# An antibody interface on adenosylmethionine-8-amino-7-oxononanoate aminotransferase

A surface that mixes acidic side chains with methionines and phenylalanines poses a double problem: a binder must cover the greasy groups without stranding the charged ones away from water. The site here is such a surface, on an adenosylmethionine-8-amino-7-oxononanoate aminotransferase from Planctomycetota, possibly a single domain of it. All structures and binding outcomes below are computed, not measured.

Target sequence: MAAKITGSVVDISPSGDLITDLTAERLVGIGHSEETKIVVDDEFETFGIYGPEHQQPEMTLIAILEDGQPLRLHLVSDSASMMLGVKKGAPVQVH

Starting antibody Fv: VH: QVQLVQSGAEVKKPGSSVKVSCKASGGRFSRLSISWVRQAPGQGLEWMGGIIIRIDKANYAQKFQGRVTITADESTSTAYMELSSLRSEDTAVYYCARAVAIRTPFGFWGQGTLVTVSS VL: DIQMTQSPSSLSASVGDRVTITCRASQSNRRGLNWYQQKPGKAPKLLIYAGRILQSGVPSRFSGSGSGTDFTLTISSLQPEDFATYYCQQSLGWTVTFGQGTKVEIK

Backbone model:
Amino acid sequence: MAAKITGSVVDISPSGDLITDLTAERLVGIGHSEETKIVVDDEFETFGIYGPEHQQPEMTLIAILEDGQPLRLHLVSDSASMMLGVKKGAPVQVH
Amino acid sequence: QVQLVQSGAEVKKPGSSVKVSCKASGGRFSRLSISWVRQAPGQGLEWMGGIIIRIDKANYAQKFQGRVTITADESTSTAYMELSSLRSEDTAVYYCARAVAIRTPFGFWGQGTLVTVSS
Amino acid sequence: DIQMTQSPSSLSASVGDRVTITCRASQSNRRGLNWYQQKPGKAPKLLIYAGRILQSGVPSRFSGSGSGTDFTLTISSLQPEDFATYYCQQSLGWTVTFGQGTKVEIK
């Protein structure tokens, strides 16, 4: 079982992505697979940690981890911040 | 935790309209995405449409475009589905369901509302 | 339009059998399909989402697999409470589509 880790939203990108404090280093031990569960603001669930070339369908909430950048939550073709009403300080759990 | 309670069964004549309610409790209503799914007797599930309450945006299946209206009332924590110009083939159980993300999957369902359309 | 075809439309099986239900989508979906169980007179219940993720409280005898257009729900050892109708479901853009259902009956 992957270890539970909790971070938070620390910034909102211009496109509305939720930027977290969950770096690749902090995510050691929980794998980067399509089965990793992420819970945003105790309410919104998604599965998988993807690269920036994820090819996921529009209106899908996904987690993206790029080299040298922390985990971010992205709503394909829209603003995650505006659509979900999630702001800086919101908790982000990874299972 | 989120509970969805629907209005009671209805009997309607062809040509009339029906408005089914779906009252939510246990959560923040404005953050819900509510869909309506119907099931005719002996048939499968059919998505009719849904609403993202936070932005007051409803989208409909093409089959129902022009006949269905989905709304939400934040003051009563209630979503509504209204289907007009009823026909006998609209006889079905109508479910409301809450998505765990924006549109799907449907993790929480109302108990269903039977609408019978007969002359 | 997205079309979903489940196979078979019905099947008879005994307790302990391995049951396999397939779902074919007319368009590829990299997210995977959702699967629901429905018993008579009850609302559907979410079993699996994103192709293979078990919903909390769902027994491990249920599993999902597949990619692209072909997806499978497997029940490794059928139990008495598993006699129900099963639906796959896909969303693409704003459209949500269910398969027509597979009824699993006791033999």
């Amino acid at each position: 079982m992957a270890a539970k880790i909790t971070g938070s939203v620390v910034d909102i990108s211009p496109s509305g992505d939720l930027i977290t404090d969950l770096t690749a280093e902090r995510l050691v031990g929980i794998g980067h697979s399509e089965e990793t569960k992420i819970v945003v603001d105790d309410e919104f669930e998604t599965f998988g940690i993807y690269g920036p070339e994820h090819q996921q369908p529009e209106m899908t909430l996904i987690a993206i981890l790029e080299d040298g950048q922390p985990l971010r939550l992205h709503l394909v073709s829209d603003s995650a911040s505006m659509m979900l009403g999630v702001k800086k300080g919101a908790p982000v759990q990874v299972h | 935790q989120v509970q969805l309670v629907q209005s009671g069964a209805e009997v309607k004549k062809p040509g009339s309209s029906v408005k089914v309610s779906c009252k939510a409790s246990g959560g923040r209503f404005s953050r819900l995405s509510i869909s309506w799914v119907r099931q005719a007797p002996g048939q499968g599930l059919e998505w009719m449409g849904g609403i993202i309450i936070r932005i007051d945006k409803a989208n409909y299946a093409q089959k129902f475009q022009g006949r269905v209206t989905i709304t939400a009332d934040e003051s009563t924590s209630t979503a509504y589905m209204e289907l007009s110009s009823l026909r006998s083939e609209d006889t079905a159980v109508y479910y409301c369901a809450r998505a765990v993300a924006i549109r799907t999957p449907f993790g929480f369902w109302g108990q269903g509302t039977l609408v019978t359309v007969s002359s | 339009d997205i079309q979903m075809t489940q196979s078979p439309s019905s099947l008879s099986a005994s307790v302990g059998d391995r049951v396999t239900i397939t779902c074919r989508a007319s368009q590829s979906n990299r997210r995977g399909l959702n699967w629901y169980q429905q018993k008579p007179g009850k609302a559907p219940k979410l079993l699996i989402y994103a192709g293979r993720i078990l919903q909390s409280g769902v027994p491990s005898r249920f599993s999902g697999s597949g990619s692209g257009t072909d997806f499978t729900l497997t029940i490794s050892s059928l139990q008495p409470e598993d006699f129900a109708t099963y639906y796959c479901q896909q969303s693409l853009g704003w459209t949500v589509t269910f398969g027509q259902g597979t009824k699993v009956e006791i033999k």

Binder residues are marked HC (heavy chain) or LC (light chain) and numbered sequentially along each chain, not by an antibody scheme. Unmarked residues belong to the target. Each variant is built on, and compared with, the running best, initially the starting Fv.

## The methionine patch and the CDR1 loops

The first variant has glycine in place of HC Ile52, histidine in place of LC Arg30 and phenylalanine in place of LC Tyr49. The original residues respectively graze Met83, rest on Gln55 and lie against Phe47. Together these mutations greatly weaken predicted affinity. No reliable binding arrangement emerges, so contacts cannot show which is responsible.

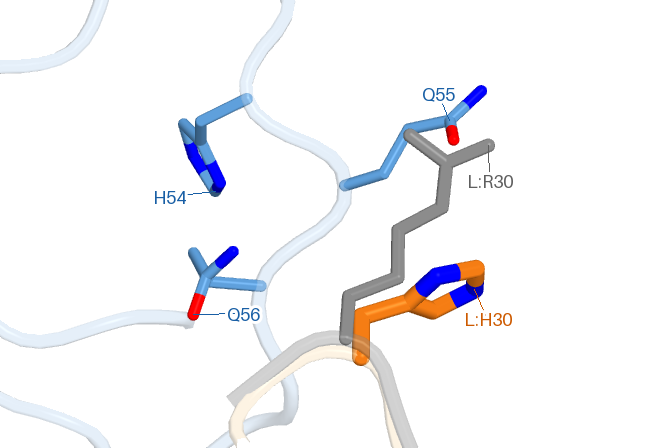
Histidine in place of LC Arg30 near His54, Gln55 and Gln56, with the old side chain gray, the new one orange and target residues blue. Each close-up shows one of several predicted models, with close polar atoms joined by dashes; the discussion ignores those that don't recur across predictions.

Introduce only tryptophan in place of HC Ile52, the CDR2 residue that grazes Met83, and what you get is an improvement in predicted binding. The indole lies against both Met59 and Met83, probably reaching flexible, polarizable side chains that isoleucine is too short to cover. LC Arg30 also gains a salt bridge to Glu34. This becomes the running best.

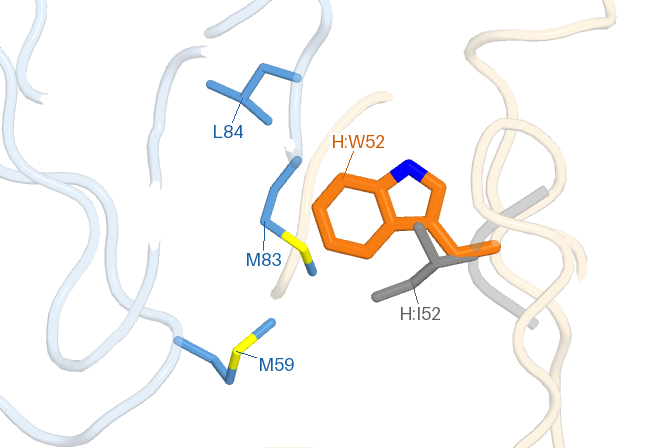
Tryptophan in place of HC Ile52, with Met59, Met83 and Leu84.

Next come leucine in place of HC Arg31 and tyrosine in place of LC Arg31. The HC arginine pairs with Asp41 and Glu43; the LC arginine hydrogen-bonds to Thr46, Tyr50 and the backbone of Phe47 and Leu61. For this variant, the computed strength of binding shrinks sharply. Leucine only brushes Leu84 and Gly85, while tyrosine leans on Phe47. The lost polar bonds are a likely cause, at either site or both.

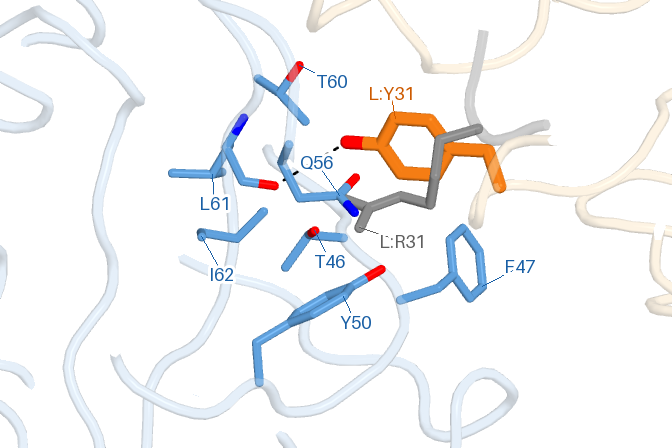
Tyrosine in place of LC Arg31, with Thr46, Phe47, Tyr50 and Leu61.

## The Phe44 strand and the Pro57 loop

In CDR3, serine goes in place of HC Ala101, which sits against Phe44. Per the model, binding moves downward relative to the running best. Serine hydrogen-bonds to the Glu45 backbone, but the Phe44 packing goes, and LC Trp94 leaves Met83. The new bond may not repay those losses.

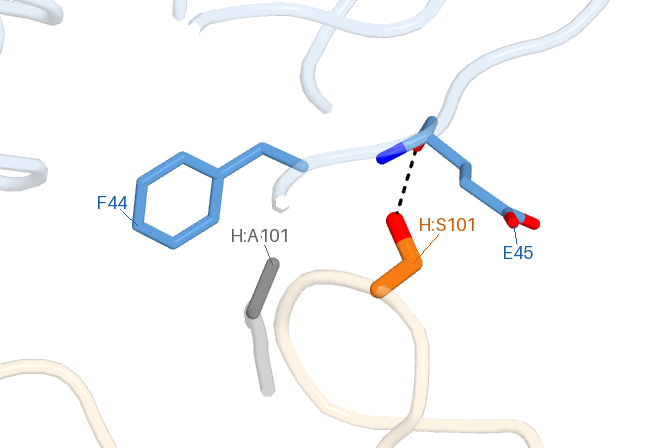
Serine in place of HC Ala101, with Phe44 and Glu45.

Serine in place of HC Ala101 is now joined by asparagine in place of LC Arg31, with its hydrogen-bond network, and tryptophan in place of LC Leu92, which touches Pro57. The combination improves predicted affinity, and all three mutations enter the running best. Serine makes little contact, asparagine nestles against Glu34 and Phe47, and tryptophan covers Pro57. Salt bridges appear from HC Lys57 to Asp78 and LC Arg30 to Glu35. Since serine alone fares worse, the LC mutations probably matter, though their shares are unknown.

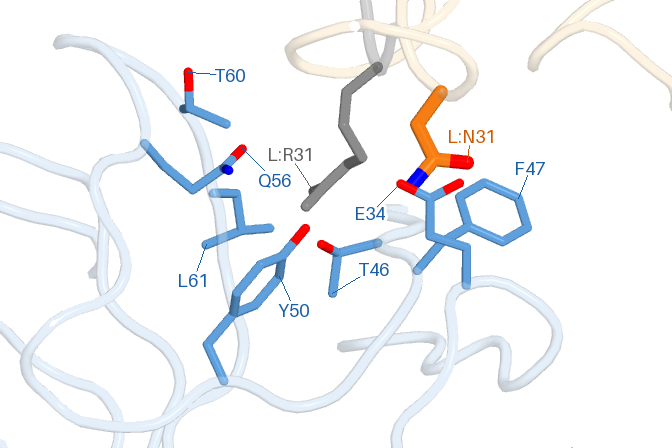
Asparagine in place of LC Arg31, with Glu34, Thr46, Phe47 and Tyr50.

LC Gly93, in CDR3, skims the stretch from Pro57 to Thr60. Put leucine in its place and the result is a steep decline in modelled binding. Leucine finds no real packing, and the salt bridges of HC Lys57 and LC Arg30 disappear. Glycine probably permits a close approach that a bulky side chain obstructs.

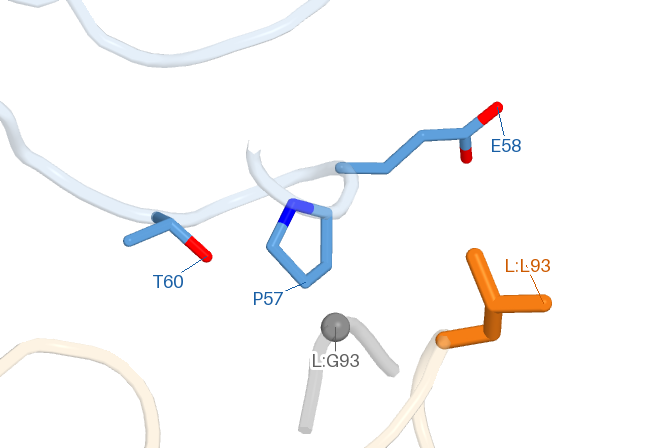
Leucine in place of LC Gly93, with Pro57, Glu58 and Thr60.

## The Met82 helix and LC CDR3

The next variant has isoleucine in place of HC Arg54, which hydrogen-bonds to the Met82 backbone, and glycine in place of LC Trp94, which engages Glu58 and Met59. Its predicted binding strength falls. Both replacements make only glancing contact, so each plausibly gives up something useful.

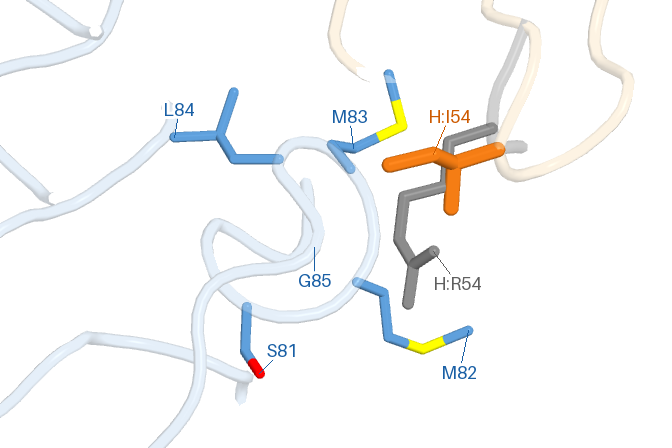
Isoleucine in place of HC Arg54, with Met82, Met83 and Gly85.

The same pair is then combined with threonine in place of HC Ile55, which lies across Met82 and Met83. Computed binding moves far below the running best. HC Ile54 and HC Thr55 both touch Met83, but the Met82 packing and the HC Lys57 salt bridge are lost. The deeper fall suggests that HC Ile55 supplies valuable nonpolar cover.

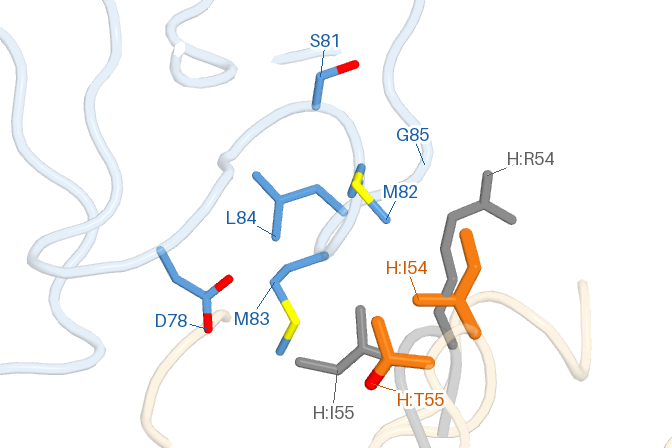
Isoleucine in place of HC Arg54 and threonine in place of HC Ile55, with Met82, Met83 and Gly85.

Methionine in place of LC Trp92, the residue covering Pro57, weakens predicted affinity. Methionine still reaches Pro57, although HC Lys57 parts from Asp78. A flat aromatic face probably suits the proline ring better than a flexible chain does.

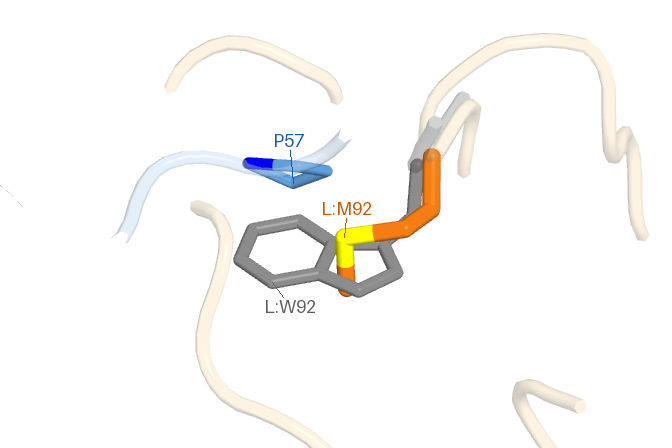
Methionine in place of LC Trp92, with Pro57.

## The strand from Glu43 to Thr46

HC Val100, in CDR3, scarcely reaches Glu43. Introduce leucine in its place and modelled binding declines. Leucine is just as peripheral, and small shifts elsewhere offer no clear explanation.

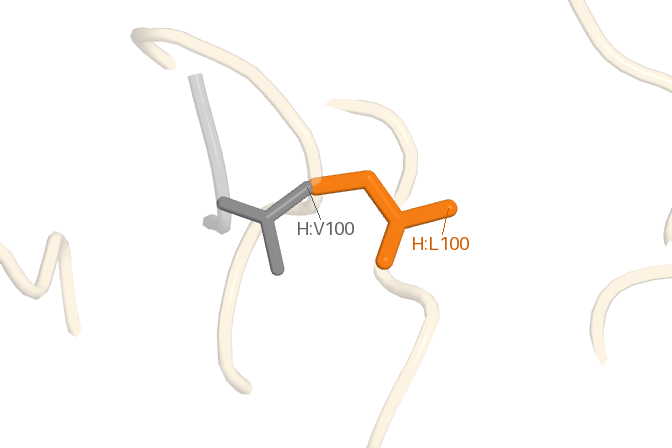
Leucine in place of HC Val100, with no target residue near enough to be drawn.

Another variant has serine in place of HC Arg31, the partner of Asp41 and Glu43, and isoleucine in place of HC Trp52, which covers Met59 and Met83. Predicted binding strength shrinks greatly. The antibody sits differently, with serine bonding to the Glu45 backbone and isoleucine lacking any steady partner. Removing a charged and a nonpolar anchor together probably unseats it.

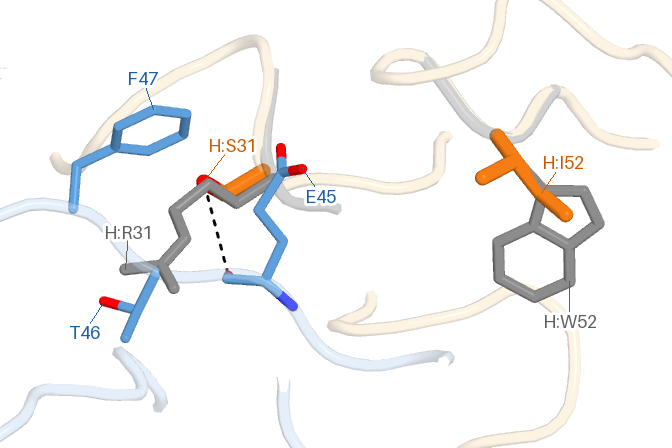
Serine in place of HC Arg31 and isoleucine in place of HC Trp52, with Glu45, Thr46 and Phe47, and the old binder overlaid on the new pose.

Three mutations return together: isoleucine in place of HC Arg54, threonine in place of HC Ile55, both beside Met82, and leucine in place of HC Val100, near Glu43. Per the model, binding moves downward. The CDR2 replacements touch Met83 but give up the hydrogen bond and packing at Met82, a likely cost, while leucine remains marginal.

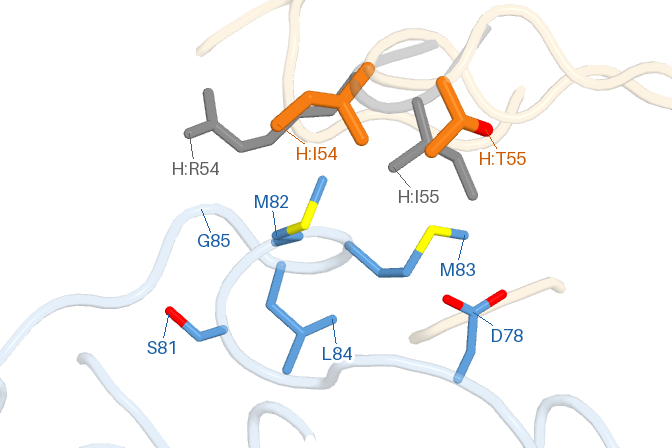
Isoleucine in place of HC Arg54 and threonine in place of HC Ile55, beside Met82 and Met83.

HC Leu32, in CDR1, only brushes Glu43 and Phe44. Histidine in its place improves predicted affinity and joins the running best. It hydrogen-bonds to Glu43 and fits against both residues. A ring that also donates a hydrogen bond seems well matched to a carboxylate beside an aromatic group.

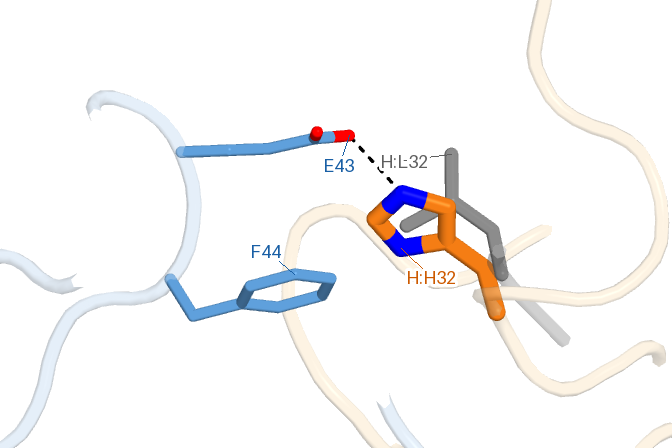
Histidine in place of HC Leu32, with Glu43 and Phe44.

Within CDR3, introduce alanine in place of HC Ile102, which contacts Met83 and Leu84, and phenylalanine in place of HC Thr104, which has no steady partner. Computed binding improves, and both mutations are carried forward. Alanine touches Thr46 and forms a backbone-to-backbone hydrogen bond with Glu45, whose backbone HC Ser101 now also bonds to. The smaller side chain may let the loop settle against the strand. Phenylalanine makes no lasting target contact, but could shape the loop; neither mutation is tested alone.

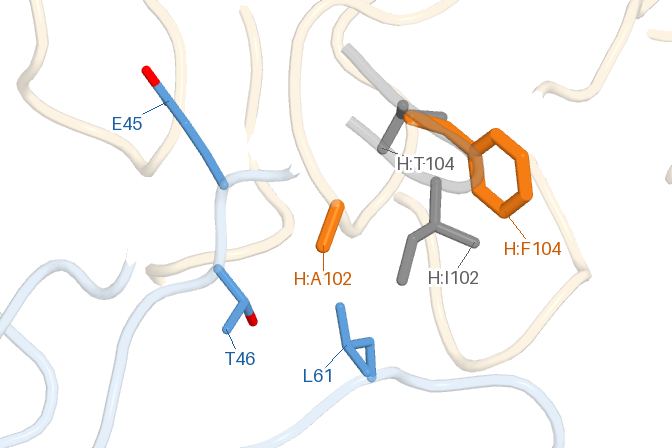
Alanine in place of HC Ile102 and phenylalanine in place of HC Thr104, with Glu45, Thr46 and Leu61, and the old binder overlaid on the new pose.

## The helix and the polar rim

Threonine in place of HC Ile55, which still spans Met82 and Met83, is now the sole mutation. The predicted strength of binding shrinks sharply. Threonine keeps only Met83, and neighboring HC Arg54 and HC Lys57 lose their methionine packing. A shorter, more polar side chain apparently covers this patch poorly.

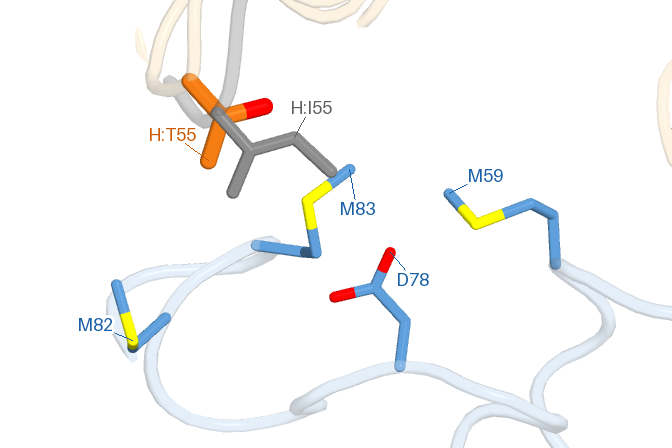
Threonine in place of HC Ile55, with Met59, Met82 and Met83.

Next are asparagine in place of HC Arg103, which hydrogen-bonds to Tyr50 and Gln56, and alanine in place of LC Gly51, which has no steady target contact. Modelled binding drops far below the running best. Asparagine merely skims Met59 to Leu61, alanine finds no partner, and the HC Ala102 backbone bond to Glu45 breaks. Arginine's reach may hold CDR3 in position, though the LC mutation could also contribute.

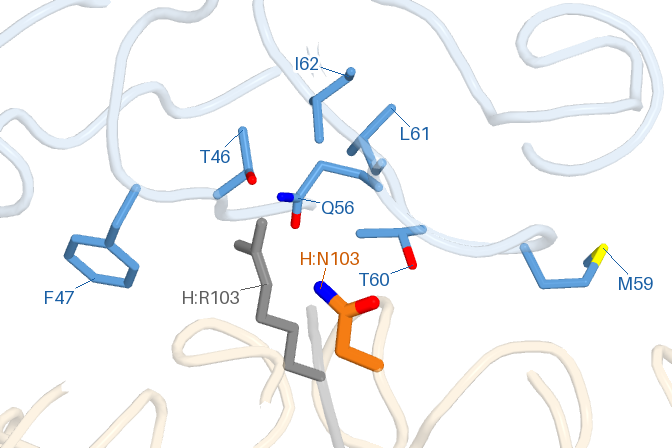
Asparagine in place of HC Arg103, with Gln56, Met59, Thr60 and Leu61.

A further variant has serine in place of HC Arg28, which pairs with Asp41 and Glu43; phenylalanine in place of LC Arg52, which rests on Glu35; and glycine in place of LC Trp94, which rests on Met59. These greatly weaken predicted affinity. Phenylalanine keeps the Glu35 contact, but serine and glycine hardly reach the target, and HC Ser101 releases Glu45. Lost charge pairing and lost packing may both count.

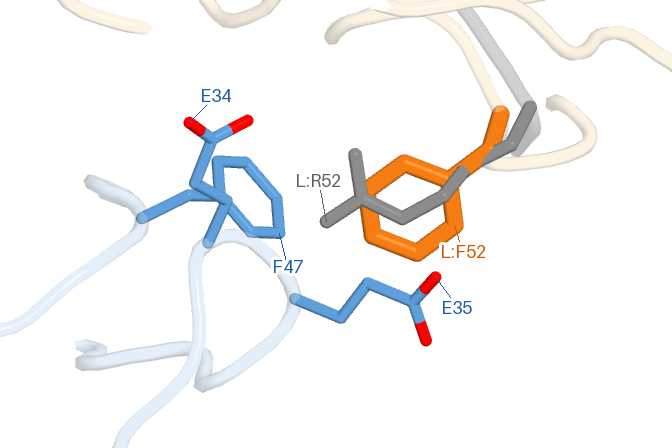
Phenylalanine in place of LC Arg52, with Glu34, Glu35 and Phe47.

HC Arg54 bonds to the Met82 backbone and lies along Met83 and Gly85. Introduce isoleucine in its place, this time alone, and you get a large decline in predicted binding. Only the Met83 packing survives, and HC Arg31 loses its bond to Gly85. Every variant carrying this isoleucine fares worse, suggesting that the helix backbone needs a hydrogen-bond donor here.

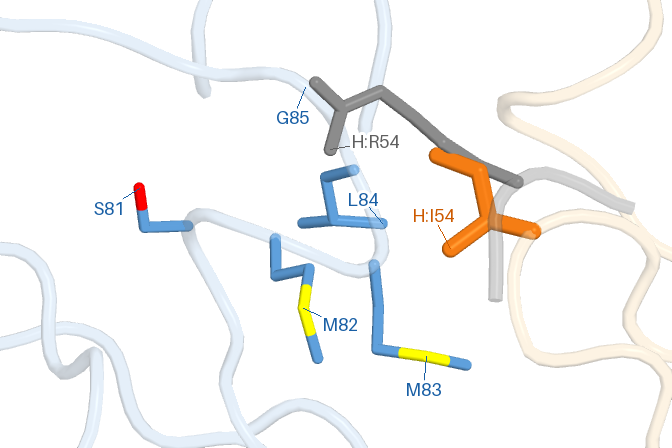
Isoleucine in place of HC Arg54, with Met82, Met83 and Gly85.

## What this target wants from a binder

The overall best design carries HC His32, Trp52, Ser101, Ala102 and Phe104 with LC Asn31 and Trp92. It is predicted to bind far better than the starting Fv, through a confidently modelled interface.

Final sequence: VH: QVQLVQSGAEVKKPGSSVKVSCKASGGRFSRHSISWVRQAPGQGLEWMGGIWIRIDKANYAQKFQGRVTITADESTSTAYMELSSLRSEDTAVYYCARAVSARFPFGFWGQGTLVTVSS VL: DIQMTQSPSSLSASVGDRVTITCRASQSNRNGLNWYQQKPGKAPKLLIYAGRILQSGVPSRFSGSGSGTDFTLTISSLQPEDFATYYCQQSWGWTVTFGQGTKVEIK

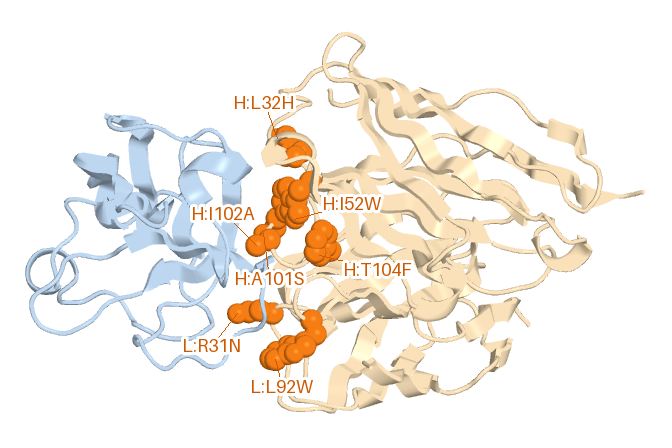
The whole final complex, with the target pale blue, the binder pale orange and side chains that differ from the start as orange spheres.

The predictions favor broad nonpolar cover for the methionines and proline: HC Trp52 on Met59 and Met83, HC Ile55 on Met82 and Met83, and LC Trp92 on Pro57. They also favor hydrogen-bond donors, with HC His32 at Glu43 and HC Arg54 at the Met82 backbone. Each of these choices is supported by a single-mutation comparison.

Evidence from combined mutations points to arginines at HC 28 and 31 for Asp41 and Glu43, arginine at HC 103 for Tyr50 and Gln56, tryptophan at LC 94 for Met59, and small residues at HC 101 and 102 along Glu45.

The predictions argue against bulk at LC Gly93, leucine at HC 100, trimming the nonpolar anchors, and trading the HC interface arginines for uncharged residues. An added hydrogen bond is not enough by itself, as HC Ser101 shows: its value appears to depend on how the surrounding loops sit.